# Single replacements in a nanobody against a Nocardioides HIT domain protein

The starting design was a 126-residue nanobody that sat mostly against loops of its target, a HIT domain-containing protein from Nocardioides. None of these binders was made or assayed, and all structures and binding effects are predictions.

Target sequence: MSATSDDCIFCTIVAGEIPADVIGRSEHAIAFKDLNPQAPFHALVVPLDHHENVAASAAADPAVIGHLVALADTVARESGNPDYRLVANTGAAVGQSVFHTHFHVLGGSSRMSESLI

Starting nanobody: QVQLVESGGGLVQAGGSLRLSCAASGNGFYIYSMGWYRQTPGSQRELVATISMGFAPGAGNTNYVDSVKGRFTISGDNAKNTVYLQMSSLKPEDTAVYYCNLNAIILRKREEYDYWGQGTQVTVSS

Computed backbone of the complex, before any changes:
Amino acid sequence: MSATSDDCIFCTIVAGEIPADVIGRSEHAIAFKDLNPQAPFHALVVPLDHHENVAASAAADPAVIGHLVALADTVARESGNPDYRLVANTGAAVGQSVFHTHFHVLGGSSRMSESLI
Amino acid sequence: QVQLVESGGGLVQAGGSLRLSCAASGNGFYIYSMGWYRQTPGSQRELVATISMGFAPGAGNTNYVDSVKGRFTISGDNAKNTVYLQMSSLKPEDTAVYYCNLNAIILRKREEYDYWGQGTQVTVSS
């Protein structure tokens, strides 16, 4: 069992202790749908090990970033969204509200081609 | 332990505006739904608005009672554990005590809990 935190909702989801709409798993990561989608397809890809953000995960094990991206691509394509945006927010000032590394996978919206923000 | 602090109530003339806020403080919880309810003396507490919380910044899934649609806007800030109710075009019938409500998971217990604020008075005069 790798690093975990008792105060982290994503650690609780990874452990299977509360329900989530899981749409993919790998040896290193889990993917589940956001409760409040911001696009027609909106999922989270989360490493099993707890680190506060993408930079911290990369510092601990750079390979995990590749695992996250690979699972993100898999679940997006399987959901019919070969075109998607991958977002990681680092810090509360830019909207990070859960301090466990995750990528948002966003697809199915033509508005994303109009601006970055 | 989750503690709720409501603010922003007061006296306002009809047609005016107020912004209510409710901040949750404490550790070890995750908030998945927030809302506002109101109550007049002798009546049951009624839903005003709710917002479902997701893991990204942005507008949540909102629900409003018909009598406030188009006049009130609920919003949330997940990073601050805070919910807001922007009230516009206020009418005397909006006079009530407004209660903040939130639903949270206490992470160590893996259990859901329902929390209420103490209420803030909104009075709309003619």

Numbering runs sequentially along each chain, without an antibody scheme. In CDR2, F55 lay among target F10, D34, L35, L44 and V98, with a backbone hydrogen bond to D34, while P57 rested on target G95. Further backbone hydrogen bonds joined binder S52 and N61 to target N36, and binder A59 to target Q38.

Y30 in CDR1 leaned on target I9. In CDR3, L107 covered target D7, C8 and I9, while R110 lay against target T12 and formed a salt bridge with target E17.

## F to L at position 55

Replacing F with L at position 55 gave a much poorer predicted binder. The ring had filled a largely hydrophobic site, and the variant could not be placed reliably. Leucine is also nonpolar, so the site probably needed the size or flat shape of phenylalanine.

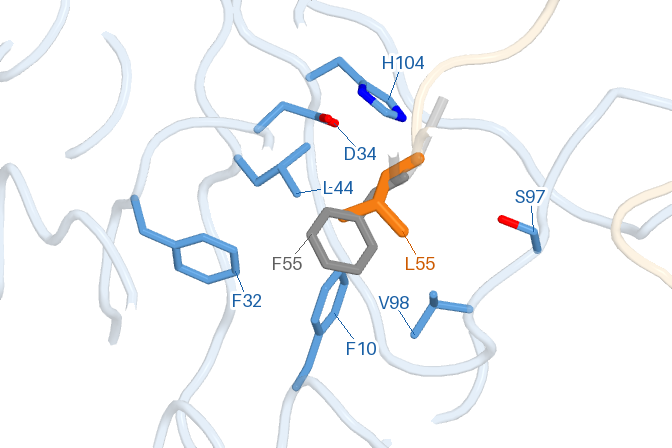
F (gray) to L (orange) at position 55, with target residues including F10, L44 and V98 in blue. These views use one predicted model apiece and draw its polar contacts as dashes; the text goes by what most predictions agree on, which may be fewer bonds.

## A to K at position 56

A to K at position 56, in CDR2, was predicted to weaken binding greatly. Alanine had grazed target D34, Q38, H42 and H104, and lysine yielded no dependable complex. A long side chain may not have fitted there, even with an acidic residue nearby.

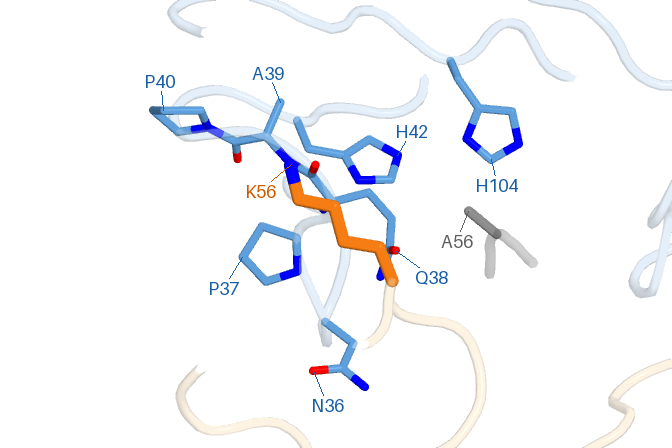
A to K at position 56, overlaid on the earlier pose near target Q38, H42 and H104.

## G to R at position 54

With G to R at position 54, the nanobody was a far poorer predicted binder. This CDR2 glycine had only brushed target D34, L35 and N36, and the variant's placement was uncertain. Glycine allows tight turns and close approaches, either of which arginine might have hindered.

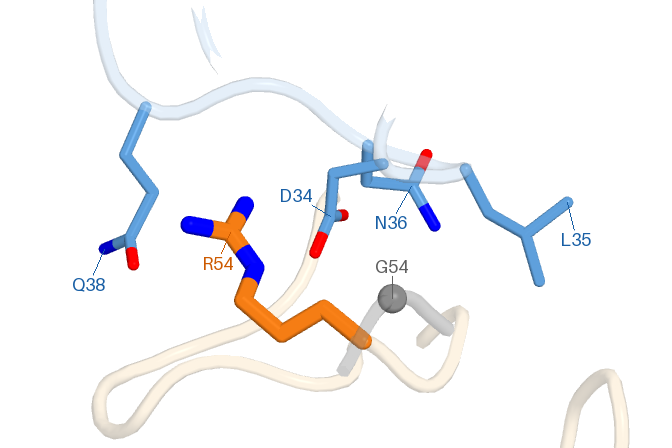
G to R at position 54, beside target D34, L35, N36 and Q38.

## G to W at position 54

G to W at position 54 sharply weakened predicted binding. Glycine's light contact with target D34 to N36 gave way to a model too uncertain to read. Since both charged and aromatic replacements fared badly, bulk or lost backbone freedom was the likely cause.

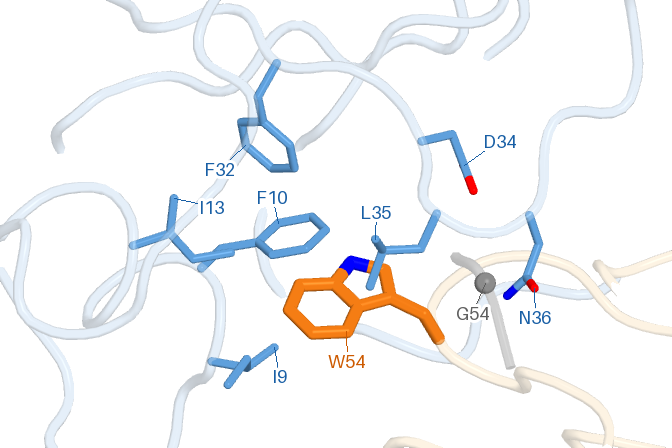
G to W at position 54, with target I9, F10, F32 and L35.

## F to R at position 55

The variant with F to R at position 55 was a much poorer predicted binder. No convincing arrangement replaced the ring's packing against target F10, L35, L44 and V98. Burying a charge among those side chains was probably costly.

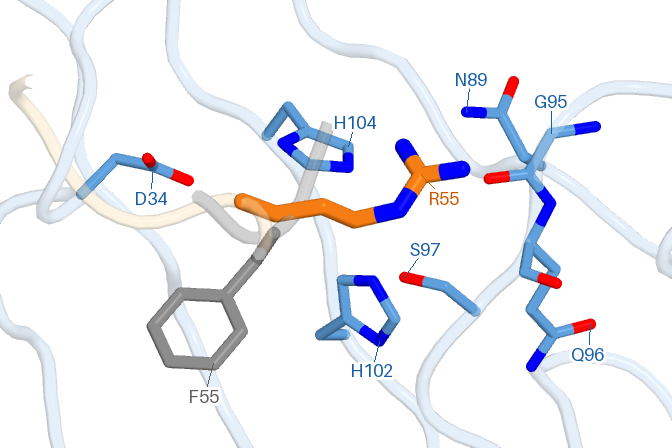
F to R at position 55, overlaid on the earlier pose near target D34, S97 and H104.

## R to K at position 110

R to K at position 110 was predicted to strengthen binding. Lysine kept the salt bridge to target E17, while its other packing partner shifted from target T12 to I18. Its slimmer tip may have let the aliphatic stem settle against the isoleucine without giving up the charge pair. This variant became the running best, and K110 was carried forward.

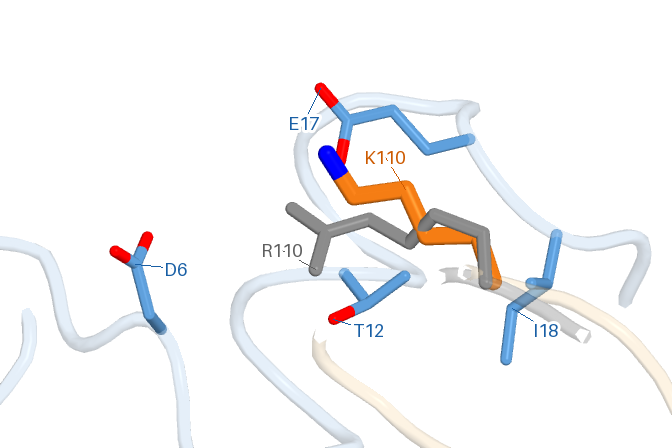
R to K at position 110, with target D6, T12, E17 and I18.

## G to R at position 54, with K110

Added to the running best, G to R at position 54 made a poorer predicted binder. Arginine lay against target N36 and Q38, where glycine had offered little contact. Binder Y30 also reached target V98, and binder Y32 met target I9 and L35, but the backbone hydrogen bond from binder A59 to target Q38 disappeared. The extra packing may have come at the price of a distorted CDR2.

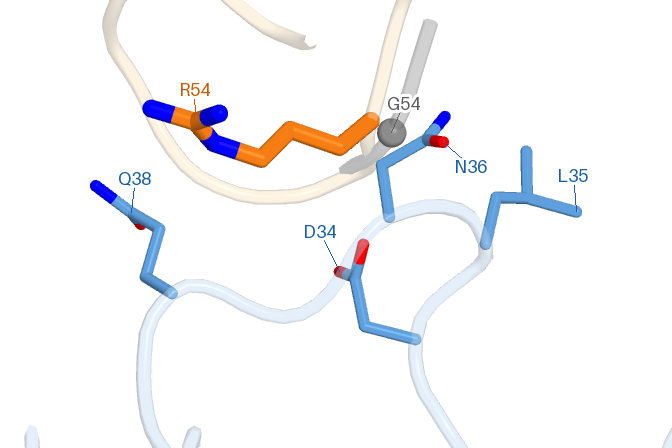
G to R at position 54, near target D34, L35, N36 and Q38.

## Y to I at position 30

Predicted binding became far weaker with Y to I at position 30. Tyrosine had rested on target I9, and the variant found no reliable position. A shorter, branched side chain perhaps could not span the gap from CDR1.

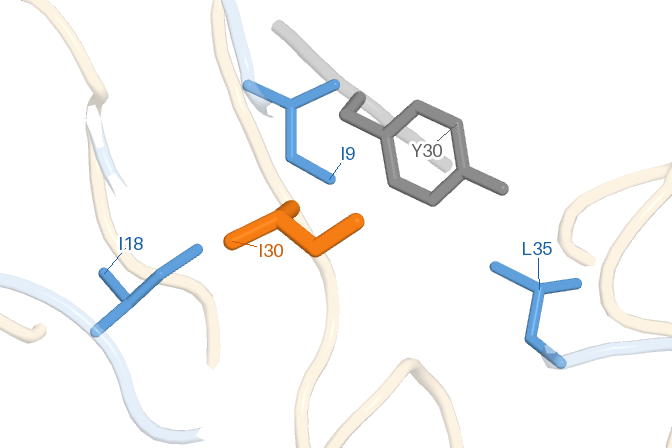
Y to I at position 30, with target I9, I18 and L35.

## S to N at position 52

S to N at position 52 produced a much poorer predicted binder. In the running best, this CDR2 serine only skimmed target N36, and with asparagine the complex was unresolved. So slight a contact did not explain so large a loss.

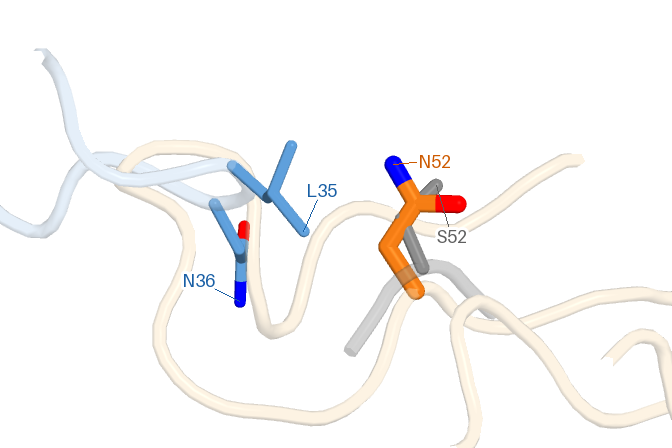
S to N at position 52, overlaid on the earlier pose beside target L35 and N36.

## A to T at position 56

Replacing A with T at position 56 was predicted to weaken binding. Threonine turned alanine's faint contacts into a hydrogen bond with target D34 and packing against Q38. Nearby, binder F55 gained target I9, and both F55 and P57 engaged target S97. However, F55 lost target V98, and binder A59 lost its hydrogen bond to target Q38. Even modest added bulk seemed to shift the loop unfavorably.

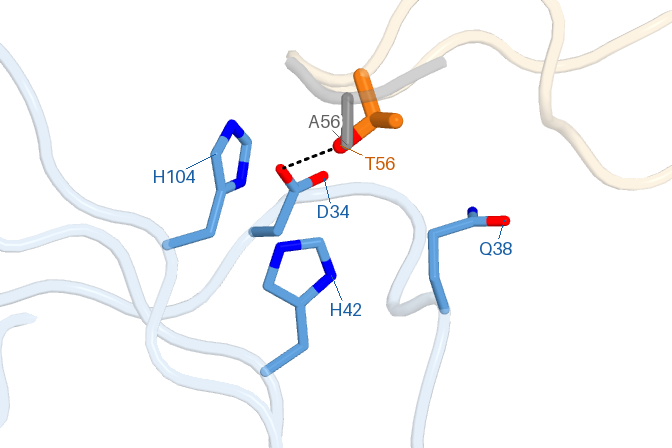
A to T at position 56, among target D34, Q38, H42 and H104.

## F to K at position 55

F to K at position 55 left a far poorer predicted binder. In the running best, the ring's partners also included target F32, whereas the lysine variant had no trustworthy fit. A flexible, charged chain was presumably a poor match for this nonpolar cluster.

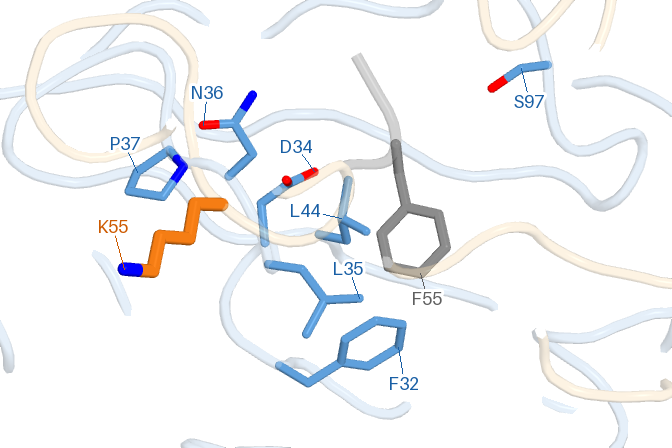
F to K at position 55, overlaid on the earlier pose near target F32, D34, L35 and L44.

## P to L at position 57

P to L at position 57 was predicted to weaken binding severely. Proline had sat against target G95, and leucine gave no clear binding geometry. Proline's rigid backbone may have held CDR2 in shape around binder F55.

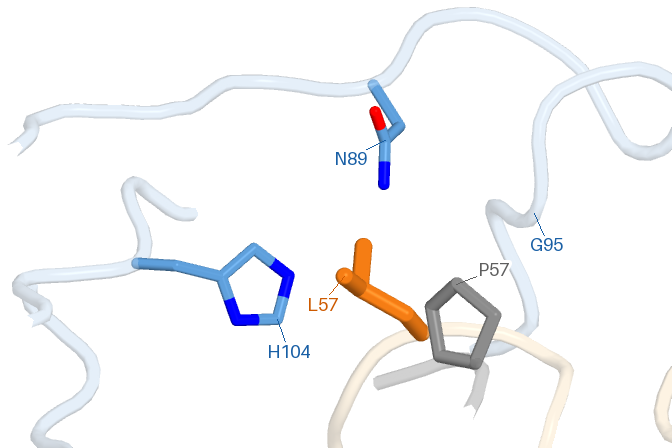
P to L at position 57, with target N89, G95 and H104.

## L to P at position 107

A much poorer predicted binder resulted from L to P at position 107. Leucine had spanned target D7, C8 and I9, and the variant could not be positioned with confidence. Proline has less reach and restricts the backbone, so both packing and CDR3 shape could have suffered.

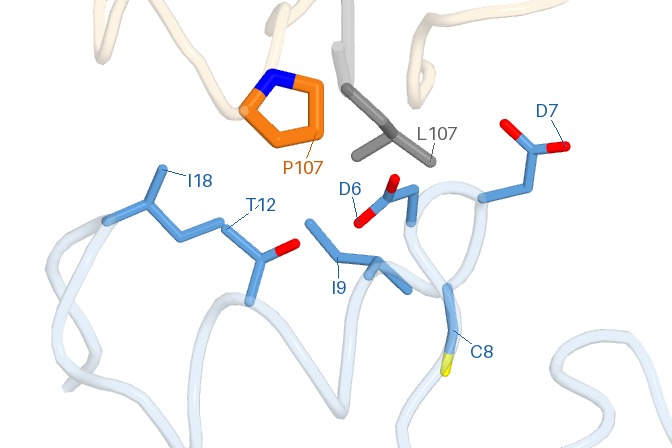
L to P at position 107, overlaid on the earlier pose near target D7, C8 and I9.

## S to R at position 52

S to R at position 52 gave a better predicted binder. Serine's glancing contact with target N36 became a backbone hydrogen bond, as this position had made in the starting design. Elsewhere, binder Y32 gained target L35, binder F55 gained target I9, and framework A79 met target A92. Arginine formed no salt bridge, so the benefit may have come from a subtle reseating of the nanobody. The running best now carried R52 and K110.

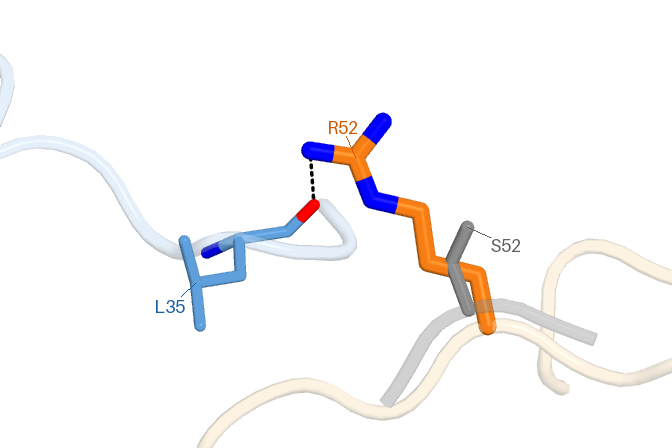
S to R at position 52, beside target L35.

## G to R at position 28

G to R at position 28, in CDR1, greatly weakened predicted binding. Glycine had hardly reached target D7, whereas arginine lay against it and formed a salt bridge. Meanwhile, binder A79 lost target A92. An exposed charge pair often contributes little, and this one may not have repaid the loss of glycine's flexibility, though the contacts did not account for the size of the drop.

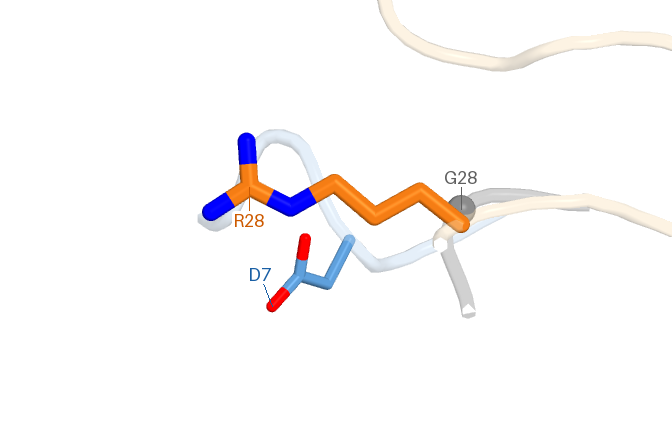
G to R at position 28, beside target D7.

## F to I at position 55

With F to I at position 55, the variant was a far poorer predicted binder. The ring had contacted target I9, F10, D34, L35, L44 and V98, and isoleucine yielded no credible complex. As with leucine, hydrophobicity alone appeared insufficient.

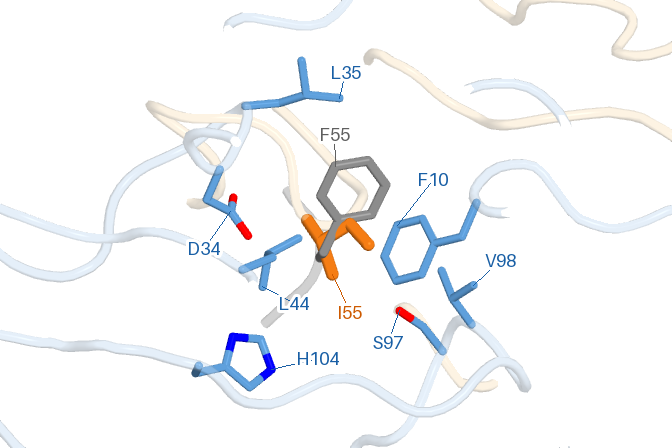
F to I at position 55, overlaid on the earlier pose among target F10, L35, L44 and V98.

## The final design

The overall best combined S to R at position 52 with R to K at position 110. It was a far better predicted binder than the start, with an interface modelled at moderate confidence.

Final nanobody: QVQLVESGGGLVQAGGSLRLSCAASGNGFYIYSMGWYRQTPGSQRELVATIRMGFAPGAGNTNYVDSVKGRFTISGDNAKNTVYLQMSSLKPEDTAVYYCNLNAIILRKKEEYDYWGQGTQVTVSS

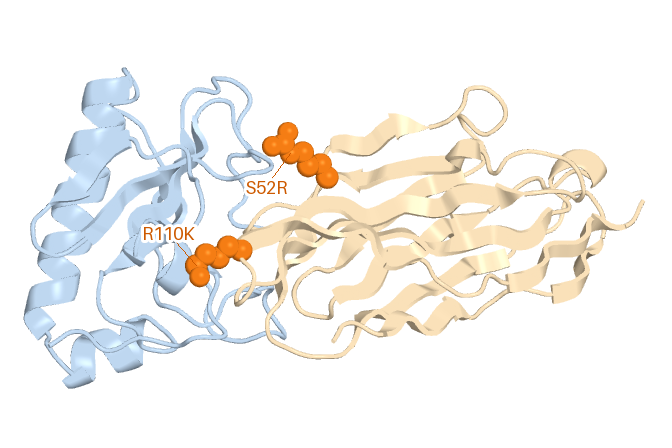
The whole final complex, with the target pale blue, the binder pale orange, and the side chains of binder R52 and K110 as orange spheres.

## What the target wants from a binder

The predictions favored phenylalanine at binder position 55, seated among target I9, F10, L35, L44 and V98. Both aliphatic and positively charged replacements there were strongly disfavored. Around it, they preferred a compact CDR2 with G54, A56 and P57, keeping the backbone hydrogen bond from A59 to target Q38. At position 52, next to target N36, arginine was favored over serine, and asparagine was the one to avoid.

Outside CDR2, the predictions favored aromatic Y30 against target I9 and V98, nonpolar L107 across target D7 to I9, and lysine at position 110 pairing with target E17 beside I18. They argued against enlarging binder G28, G54 or A56, even when the larger side chain offered new packing, a hydrogen bond or a salt bridge.